# An Antibody Interface on a Putative Quinol Monooxygenase

The site studied here sets two chemical problems side by side. Strands and helices contribute a greasy patch of isoleucine, valine, methionine and phenylalanine, which needs nonpolar partners to cover it. Next to it lie lysines, a histidine, an asparagine and exposed backbone, which call for charge or hydrogen bonding. A binder must satisfy both at once.

The target is a putative quinol monooxygenase from Acinetobacter, and the binder is an antibody Fv. Every structure and every binding change described here was computed, and none was confirmed by measurement.

Target sequence: MNNIYIIATMHFLDVNKDELHRELSSIVELSRAESGNIRYDLHQDQLNKNSFVFYEVWEDETTLNTHKTSQHFQDFFAFVNKHATDVTIKNLSLFEL

Starting antibody, heavy (H:) and light (L:) chains: VH: EVQLVESGGGLVQPGGSLRLSCATSGYDSDDYRTHWVRQAPGKGLEWVASILPSNGNTNYNQRFKGRFTISLDKSKRTAYLQMNSLRAEDTAVYYCASDDDLAFEYWGQGTLVTVSS VL: DIQMTQSPSSLSASVGDRVTITCRASQSIELLFIEILHWYQQKPGKAPKVLISYPDPLQSGVPSRFSGSGSGTDFTLTISSLQPEDFATYYCQHQYLLRFTFGQGTKVEIK

Backbone model:
């Protein structure tokens, strides 16, 4: 099983709250609808309300590549590129004990 | 027709101040950042600062340590670069440019700032 | 901050030559699986002009002899058959979030 595990952390500053919510809702809903998406969870930092964490699980590299070329991902990238002040991506392996 | 026109360059003594203007026209500027980029004589391009008109957010090249301030008057469609505590190494042509969310697509002609005693 | 280093600093070539200019980032410039790196041409006394805007390849009106490639930290601009009007200085420029950095430039002289 070659599942792909990703944590993406993003910080936004001075973005309209309703606009941010709409953009975040859109990327979550559309990503969850993709064939090959296993998990797509959005979390908000409890202390810094402008910080968000995505936890993503994809079936394989092919399904992740399809996600990267999707219109909803490109639209979300444009929003992040315009408004984010920090973005961190971690690619993870399942640590089996 | 998209146009960006810089003005306000000139000769100034070290330690002096100068305000540059960038008048823009010909497109909806709310979605596009306005940038200042400078070029010292015989040298390369150096990004200075940007402002996003829709929310007024500014960003700066850290090298200028708060000496330069970018601002915008939306009613005049004009961005400004306030330069304080000027030094000889600030001598450059100063361009304004506008991005299209990726590249700096539109550029002005540049305005020369000379810092000399 | 990410530094962009261009190579060579200058070159001389004949009309018809293939010219390659490199731009190396001090670390990866990938943001959300997308790399934003642009190439500009600047002729003497003029403002820079966009040639190539990644991820979108050629800009409108740019001759097809210009092409860009690369990923990670290493990027190239290629001019497949140098023309007299290609005498200029070329800059790479990256964007990472709200930070923008130009390479130091590569001057192309026609023999």
């Amino acid at each position: 099983m070659n599942n792909i595990y990703i944590i993406a952390t993003m910080h936004f500053l001075d973005v309209n709250k309703d606009e941010l919510h709409r953009e975040l809702s859109s990327i979550v809903e559309l990503s969850r609808a993709e064939s090959g998406n296993i998990r797509y969870d959005l979390h908000q930092d409890q202390l810094n309300k402008n910080s968000f964490v995505f936890y993503e699980v994809w079936e394989d590299e092919t399904t992740l590549n399809t996600h990267k070329t999707s219109q909803h991902f490109q639209d979300f990238f444009a929003f992040v590129n315009k408004h984010a002040t920090d973005v961190t991506i971690k690619n993870l392996s399942l640590f089996e004990l | 027709e998209v146009q960006l026109v810089e003005s306000g360059g000139g000769l100034v003594q070290p330690g002096g101040s100068l305000r540059l203007s960038c008048a823009t026209s010909g497109y909806d500027s709310d979605d596009y950042r306005t940038h200042w980029v400078r070029q010292a004589p015989g040298k390369g391009l150096e990004w200075v600062a940007s402002i996003l008109p829709s929310n007024g957010n500014t960003n700066y090249n850290q090298r200028f340590k708060g000496r330069f301030t970018i601002s915008l008057d939306k009613s005049k469609r004009t961005a400004y670069l306030q330069m304080n505590s000027l030094r000889a190494e600030d001598t450059a042509v100063y361009y304004c440019a506008s991005d299209d969310d990726l590249a700096f697509e539109y550029w002005g002609q540049g305005t020369l700032v000379t810092v000399s005693s | 901050d990410i530094q962009m280093t261009q190579s060579p600093s200058s070159l001389s070539a004949s009309v018809g030559d293939r010219v390659t200019i490199t731009c190396r980032a001090s670390q990866s410039i990938e943001l959300l699986f997308i790399e934003i790196l642009h190439w500009y041409q600047q002729k003497p006394g003029k403002a820079p002009k966009v040639l190539i805007s990644y991820p979108d390849p050629l800009q409108s009106g740019v001759p097809s002899r210009f092409s860009g490639s690369g990923s990670g930290t290493d990027f190239t601009l290629t001019i497949s058959s140098l023309q007299p009007e290609d005498f200029a200085t070329y800059y790479c420029q990256h964007q990472y979030l709200l930070r923008f950095t130009f390479g130091q430039g590569t001057k192309v002289e026609i023999k």

Residues are numbered sequentially along each chain, not by an antibody scheme. The starting design had no trustworthy predicted placement on the target, so its contacts could not be described. Each step was judged against the incumbent, the best design up to that point.

## H:N57R + H:D101E

The first changes fell in two heavy-chain loops, CDR-H2 and CDR-H3. What H:Asn57 and H:Asp101 touched beforehand was unknown. On this prediction, H:N57R + H:D101E would make binding no different, and the starting design remained the incumbent. The variant's placement was also unreliable, so no contact could explain the result.

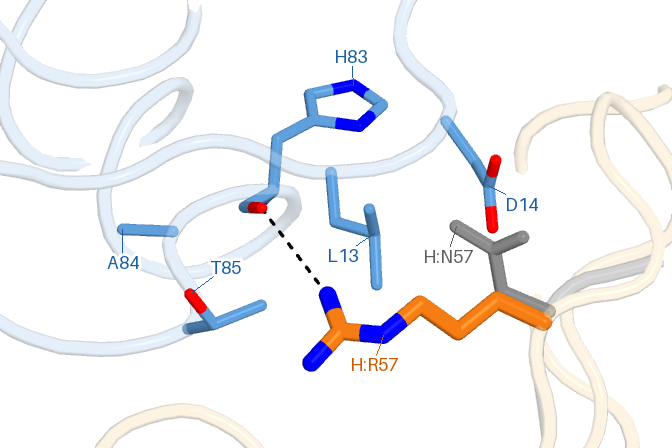
Close-up of H:N57R near target Asp14, His83 and Ala84, with the old side chain gray, the new one orange and the target's residues blue. Throughout, dashed lines are the polar contacts of just the one model drawn; only those that persist from model to model count as bonds in the text.

## H:N55S

H:Asn55, in CDR-H2, likewise had no dependable contacts to describe. The H:N55S variant's predicted affinity probably stayed level with the incumbent's, and the change was not kept. H:Ser55 made only marginal contact with target Asp14, perhaps too little to matter.

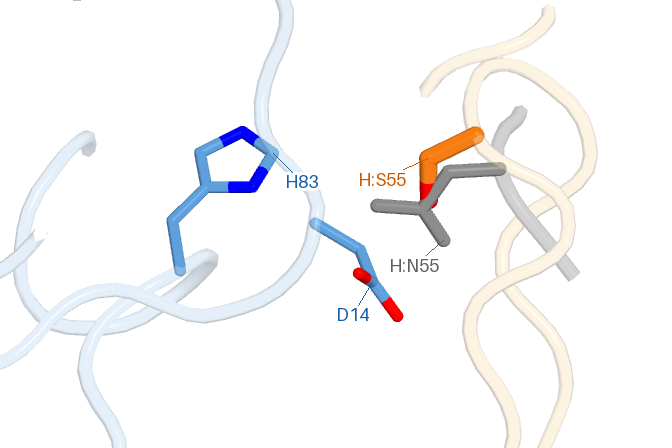
Close-up of H:N55S beside target Asp14 and His83.

## L:F33W + L:L98R

These changes replaced one aromatic with a larger one in CDR-L1 and a nonpolar side chain with a charged one in CDR-L3. The earlier contacts of both residues were unknown. The sequence containing L:F33W + L:L98R was predicted to bind the target much more tightly, and it became the incumbent. L:Trp33 now packed against target Ile6, Lys68, Phe73 and Ile89, while L:Arg98 lightly touched the stretch from Asn81 to Thr85. Trp's broad aromatic surface plausibly suited the greasy patch, but the two contributions were not separated.

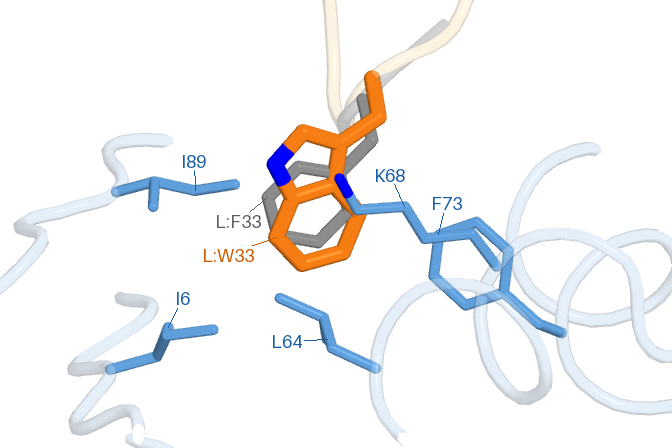
Close-up of L:F33W among target Ile6, Lys68, Phe73 and Ile89.

## H:T34I + L:W33G

H:Thr34, in CDR-H1, had no steady contact with the target; L:Trp33 packed on Ile6, Lys68, Phe73 and Ile89. In the modelled complex, the H:T34I + L:W33G variant bound less favorably than the incumbent, which stayed in place. H:Ile34 still touched nothing steadily, L:Gly33 kept only a faint contact with Lys68, and L:Leu32 lost its packing on Val87. Glycine has no side chain with which to cover the patch, a likely though unisolated reason.

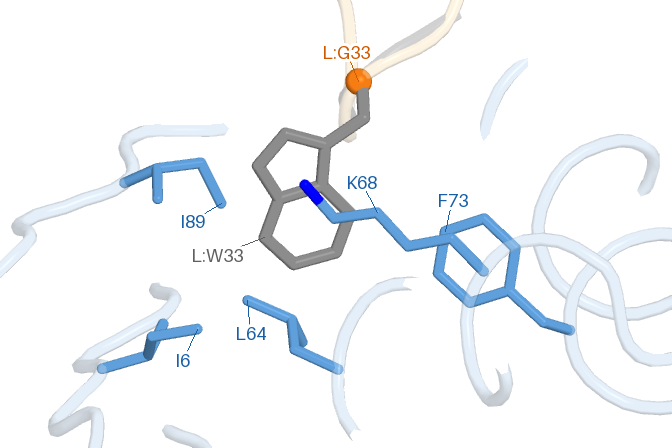
Close-up of L:W33G near target Ile6, Lys68, Phe73 and Ile89.

## H:N55G + L:R98Q

H:Asn55 lightly met target Asp14 and His83, and L:Arg98 skimmed Asn81 through Thr85. On this prediction, H:N55G + L:R98Q would make binding no different, so the incumbent stood. H:Gly55 kept a slight contact with Asp14. L:Gln98 packed on Lys82 and His83, and its side chain hydrogen-bonded to the backbone of His83 and Ala84. Elsewhere, the H:Asn57 side chain lost its hydrogen bond to the Asp14 backbone, which may have offset those gains.

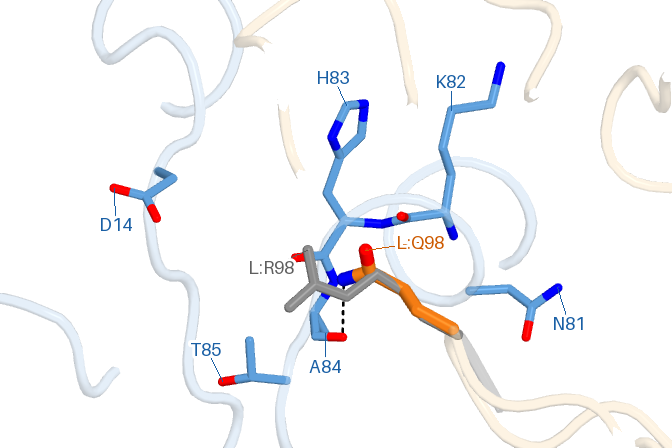
Close-up of L:R98Q beside target Lys82, His83 and Ala84.

## L:I34Y + L:L97F

L:Ile34 packed on target Phe77. L:Leu97 packed on Thr85 and Asp86, and its backbone hydrogen-bonded to Asn81. The L:I34Y + L:L97F variant's predicted affinity probably sank below the incumbent's, and neither change was kept. The antibody shifted on the target: L:Tyr34 packed on Ile89, and L:Phe97 on Ala84, Thr85, Asp86 and Val87. L:Trp33 also reached Phe77, and H:Asn55 and H:Asn59 gained side-chain hydrogen bonds to the backbone of Lys82 and Thr85. Against this, H:Asp101 lost its salt bridge with Lys82, H:Asp31 a backbone hydrogen bond to that residue, and H:Asn57 its bond to Asp14. The bulkier aromatics may have forced the shift.

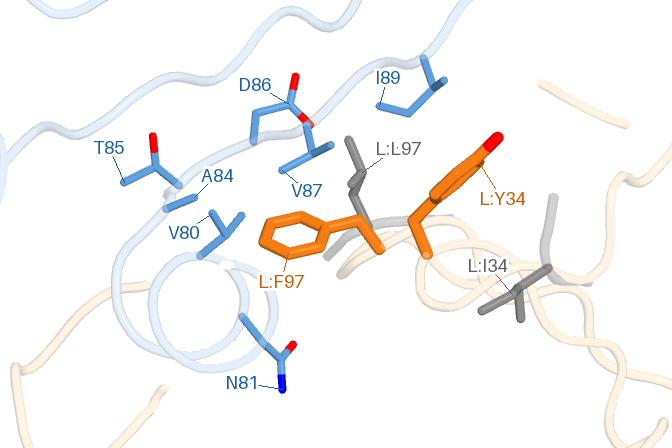
Close-up of L:L97F and L:I34Y near target Ala84, Thr85, Val87 and Ile89, with the old binder laid onto the new pose.

## L:L32F + L:W33Y

L:Leu32 packed on target Met10, Phe77, Val80, Val87 and Ile89, next to L:Trp33 on Ile6, Lys68, Phe73 and Ile89. The sequence containing L:L32F + L:W33Y was predicted to bind the target far more loosely, and the incumbent held. L:Phe32 kept its partners and added Phe73, and L:Leu97 gained packing on Val87, but L:Tyr33 packed only on Lys68. Tyr, smaller and more polar than Trp, probably covered the patch less well.

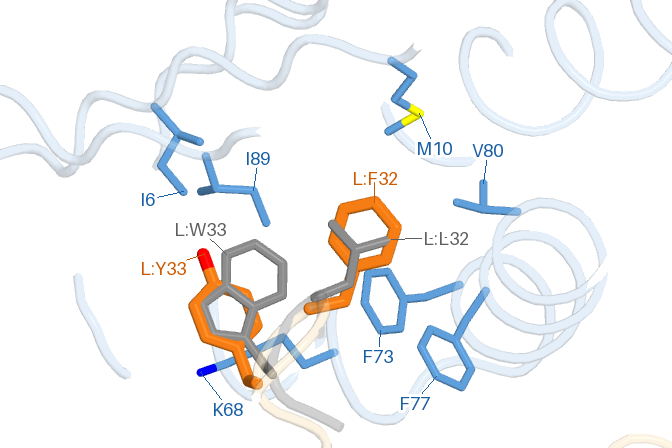
Close-up of L:L32F and L:W33Y among target Ile6, Met10, Lys68, Phe73 and Phe77.

## L:L31N + L:R98E

L:Leu31 packed on target Phe77 and Val87, while L:Arg98 lightly touched Asn81 through Thr85. In the modelled complex, the L:L31N + L:R98E variant bound far less favorably than the incumbent, which was retained. The pose shifted. L:Asn31 only grazed Ile89, and L:Glu98 had slight contact with Asn81 and Lys82. L:Ile34 gained Val87, but H:Leu52 lost its packing on Lys82, L:Leu32 its packing on Met10, and H:Asn57 its bond to Asp14. A polar Asn is a poor replacement for Leu against nonpolar residues, which may be part of the reason.

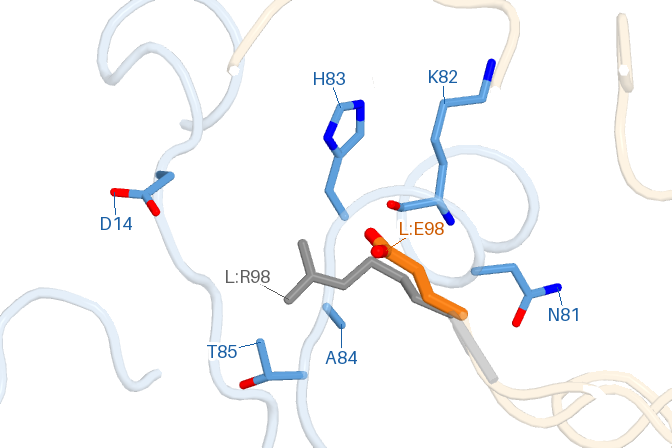
Close-up of L:R98E near target Asn81, Lys82 and His83.

## L:Q95A

L:Gln95, in CDR-L3, made slight contact with target Asn81. On this prediction, L:Q95A would make binding stronger, and the variant became the incumbent. L:Ala95 touched Asn81 just as lightly, while nearby L:Arg98 now packed on His83. That gain may have helped, though the contacts explain the result only in part.

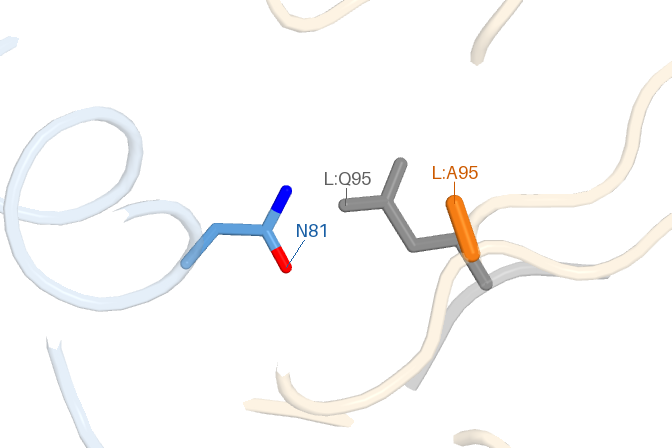
Close-up of L:Q95A beside target Asn81.

## L:L32I + L:A95P

L:Leu32 packed on target Met10, Phe73, Phe77, Val80, Val87 and Ile89, and L:Ala95 lightly touched Asn81. The L:L32I + L:A95P variant's predicted affinity probably sank far below the incumbent's, and both changes were dropped. No reliable placement emerged, so the contacts cannot show which change did the harm, or how.

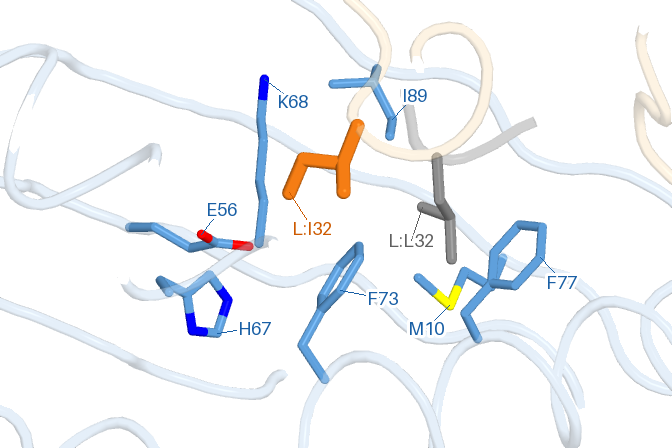
Close-up of L:L32I near target Met10, Phe73, Phe77 and Ile89.

## H:D101Y + L:Y54V

H:Asp101 formed a salt bridge with target Lys82; L:Tyr54, in CDR-L2, had no steady contact. The sequence containing H:D101Y + L:Y54V was predicted to bind the target more loosely, leaving the incumbent unchanged. H:Tyr101 packed on Lys82 and made a backbone hydrogen bond to Asn81, while L:Val54 still had no steady contact. The H:Arg33 side chain lost its bond to the Lys82 backbone, and L:Arg98 its packing on His83. Losing the negative charge opposite Lys82 probably contributed.

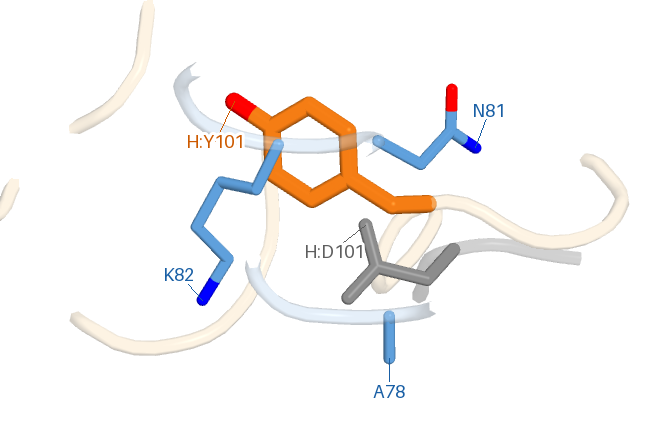
Close-up of H:D101Y near target Ala78, Asn81 and Lys82.

## H:N57S + L:L31A

The H:Asn57 side chain hydrogen-bonded to the target's Asp14 backbone, and L:Leu31 packed on Phe77, Asn81 and Val87. In the modelled complex, the H:N57S + L:L31A variant bound far less favorably than the incumbent, which was kept. H:Ser57 made only slight contact with Asp14, and L:Ala31 none that was steady. H:Asp31 gained a salt bridge with Lys82 and L:Leu97 packed on Val80, but H:Arg33 lost its bond to Lys82, L:Leu32 its contact with Met10, and L:Arg98 its contact with His83. Alanine's small side chain probably left nonpolar surface uncovered.

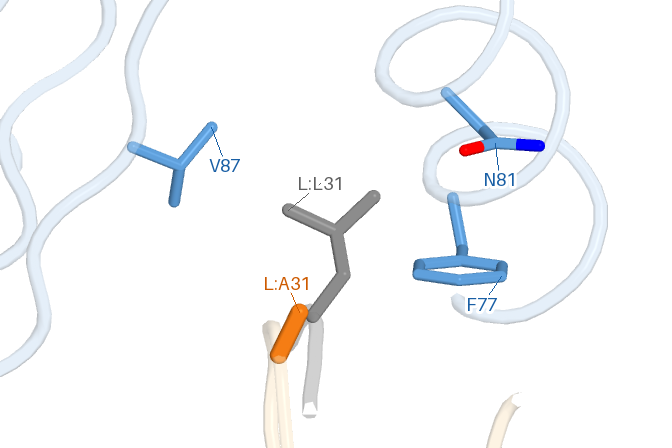
Close-up of L:L31A beside target Phe77, Asn81 and Val87.

## L:L32N + L:Y54L

L:Leu32 packed on the same six nonpolar target residues as before, from Met10 to Ile89, and L:Tyr54 touched nothing steadily. On this prediction, L:L32N + L:Y54L would make binding much weaker, and the incumbent stayed. The pose shifted: L:Asn32 only brushed Ile89, and L:Leu54 remained without steady contact. L:Trp33 reached Phe77, L:Ile34 reached Val87, and the L:Tyr96 side chain bonded to the Val87 backbone. Lost were the H:Asp101 salt bridge and H:Arg33 hydrogen bond at Lys82, and L:Leu31's packing on Phe77. A polar side chain at the greasy patch is the likelier cause.

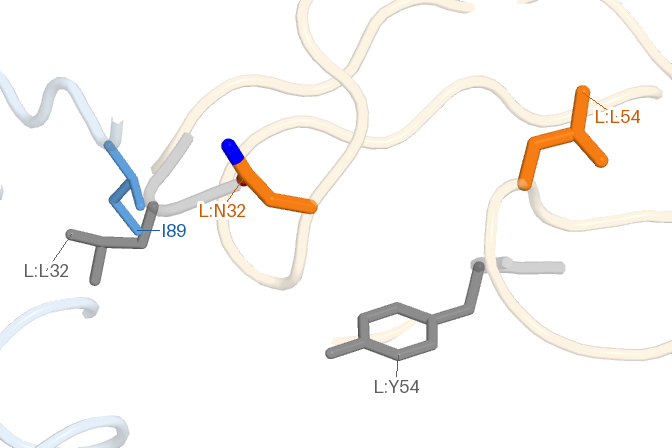
Close-up of L:L32N and L:Y54L near target Ile89, with the old binder laid onto the new pose.

## H:S54E

H:Ser54, in CDR-H2, had no steady contact with the target. The H:S54E variant's predicted affinity probably stayed level with the incumbent's, so the change was not adopted. H:Glu54 formed a salt bridge with Lys82 but also sat close to the like-charged Glu19. H:Asp31 gained a salt bridge with Lys82, while L:Arg98 lost its packing on His83. Attraction and repulsion may have roughly cancelled.

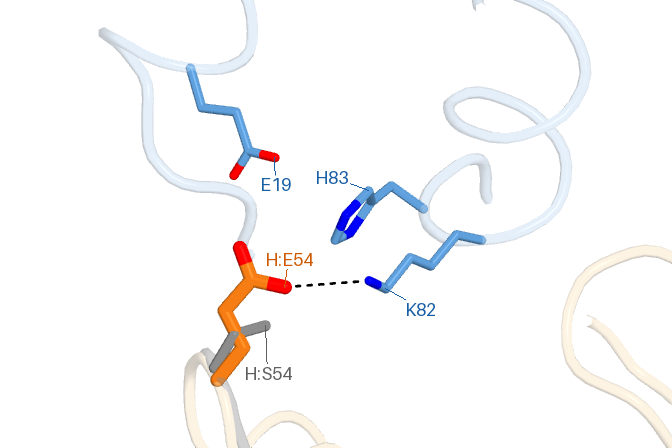
Close-up of H:S54E near target Glu19, Lys82 and His83.

## L:W33F + L:R98G

L:Trp33 packed on target Ile6, Lys68, Phe73 and Ile89, and L:Arg98 on Lys82 and His83. The sequence containing L:W33F + L:R98G was predicted to bind the target far more loosely, and the incumbent remained. L:Phe33 packed on the same four residues, but L:Gly98 only grazed Asn81; the L:Tyr96 side chain gained a bond to the Val87 backbone. Both new residues are smaller than the old, so lost contact area is a plausible cause at either position.

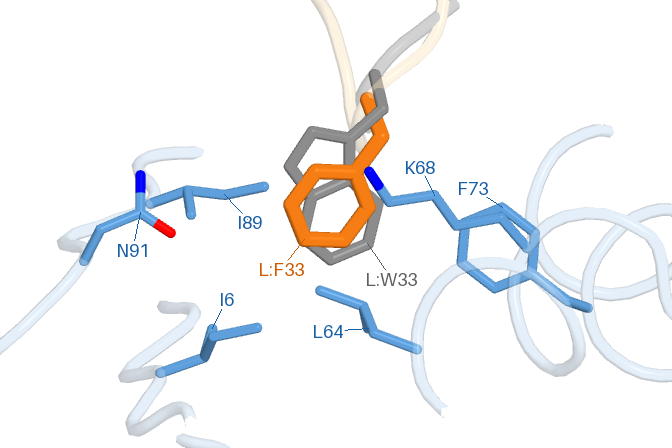
Close-up of L:W33F among target Ile6, Lys68, Phe73 and Ile89.

## H:D101Y + L:L31S

H:Asp101 held its salt bridge with target Lys82, and L:Leu31 packed on Phe77, Asn81 and Val87. In the modelled complex, the H:D101Y + L:L31S variant bound far less favorably than the incumbent, which was retained. Its placement was too uncertain for new contacts to be read. Loss of a charge and of a nonpolar side chain would both fit, but neither was isolated.

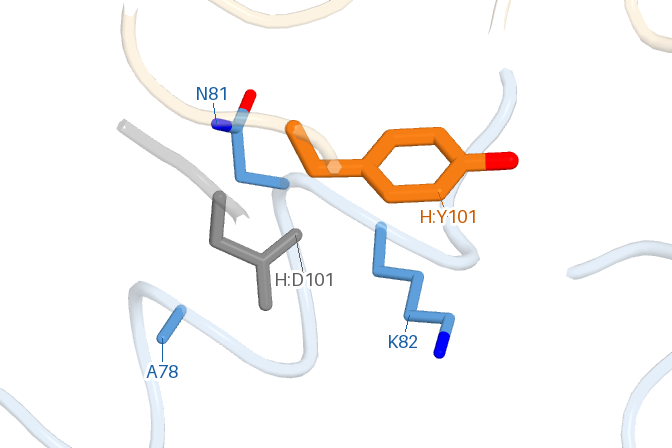
Close-up of H:D101Y near target Ala78, Asn81 and Lys82.

## H:R33F + L:Y96K

H:Arg33, in CDR-H1, packed on target Lys82, and its side chain hydrogen-bonded to that residue's backbone. L:Tyr96 had no steady contact. On this prediction, H:R33F + L:Y96K would make binding stronger, and the pair became the incumbent. H:Phe33 kept the packing on Lys82 without the hydrogen bond, and L:Lys96 lightly touched Asn81. Around Asn81, L:Ala95 and L:Leu97 gained backbone hydrogen bonds, and the L:Arg98 side chain bonded to the target's backbone. Removing a positive charge beside Lys82 may have helped, though the pair was not separated.

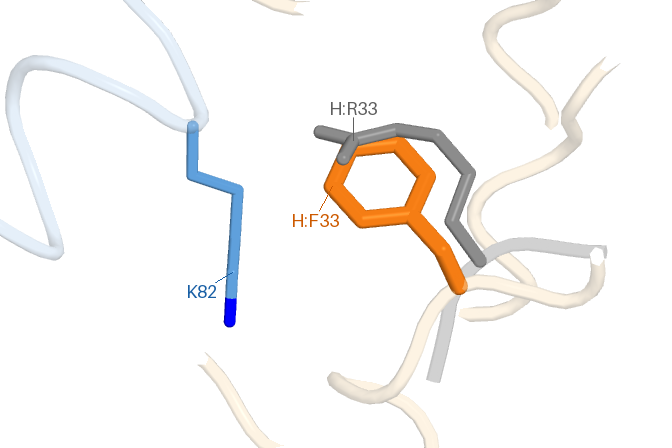
Close-up of H:R33F beside target Lys82.

## H:P53V + H:L102K

Neither H:Pro53, in CDR-H2, nor H:Leu102, in CDR-H3, had steady contact with the target. The H:P53V + H:L102K variant's predicted affinity probably rose above the incumbent's, and both changes were carried forward. H:Val53 and H:Lys102 made no steady contact either, so the interface does not explain the gain.

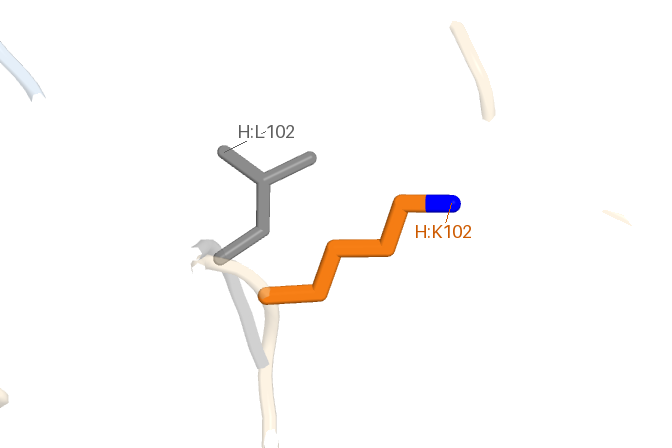
Close-up of H:L102K, with no target residue close enough to be drawn.

## The final design

This last variant was the best overall, predicted to bind far better than the starting design, with a confidently modelled interface.

Final antibody, heavy and light chains: VH: EVQLVESGGGLVQPGGSLRLSCATSGYDSDDYFTHWVRQAPGKGLEWVASILVSNGNTNYNQRFKGRFTISLDKSKRTAYLQMNSLRAEDTAVYYCASDDDKAFEYWGQGTLVTVSS VL: DIQMTQSPSSLSASVGDRVTITCRASQSIELLWIEILHWYQQKPGKAPKVLISYPDPLQSGVPSRFSGSGSGTDFTLTISSLQPEDFATYYCQHAKLRRFTFGQGTKVEIK

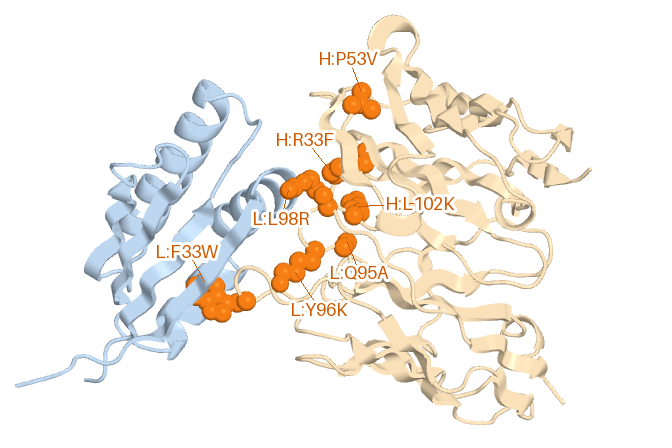
The whole final complex, with the target pale blue, the binder pale orange and the side chains that differ from the start shown as orange spheres.

## What this target wants from a binder

The predictions favor a nonpolar CDR-L1 set against the greasy patch. Leucine suits L:31 and L:32: Asn, Ala and Ser at the first, and Phe, Ile and Asn at the second, all appeared in much weaker variants, though always with a second change. At L:33, Trp is favored; Gly, Tyr and Phe all came in weaker pairs, even though Phe kept the same packing partners. Ile at L:34 and L:36 completes the set by packing on Phe77.

The neighboring polar region favors a different chemistry. Negative charge at H:31 and H:101 pairs with Lys82, and both variants with Tyr at H:101 were weaker, again in company. H:Phe33 and H:Leu52 pack on the same lysine, while the H:Asn57 side chain bonds to the Asp14 backbone. In CDR-L3, Ala at L:95 has the clearest support, having been tested alone. At L:98, a long polar side chain able to hydrogen-bond seems best: Arg served well and Gln held level in a pair, whereas Glu and Gly appeared in much weaker ones.

The predictions advise against polar or shortened side chains at L:31 and L:32, against shrinking L:Trp33, and against giving up the acid at H:101. They also caution that added contacts do not guarantee a gain, as H:S54E showed, and that changes away from the interface, as at H:53 and H:102, can matter for reasons the contacts do not reveal.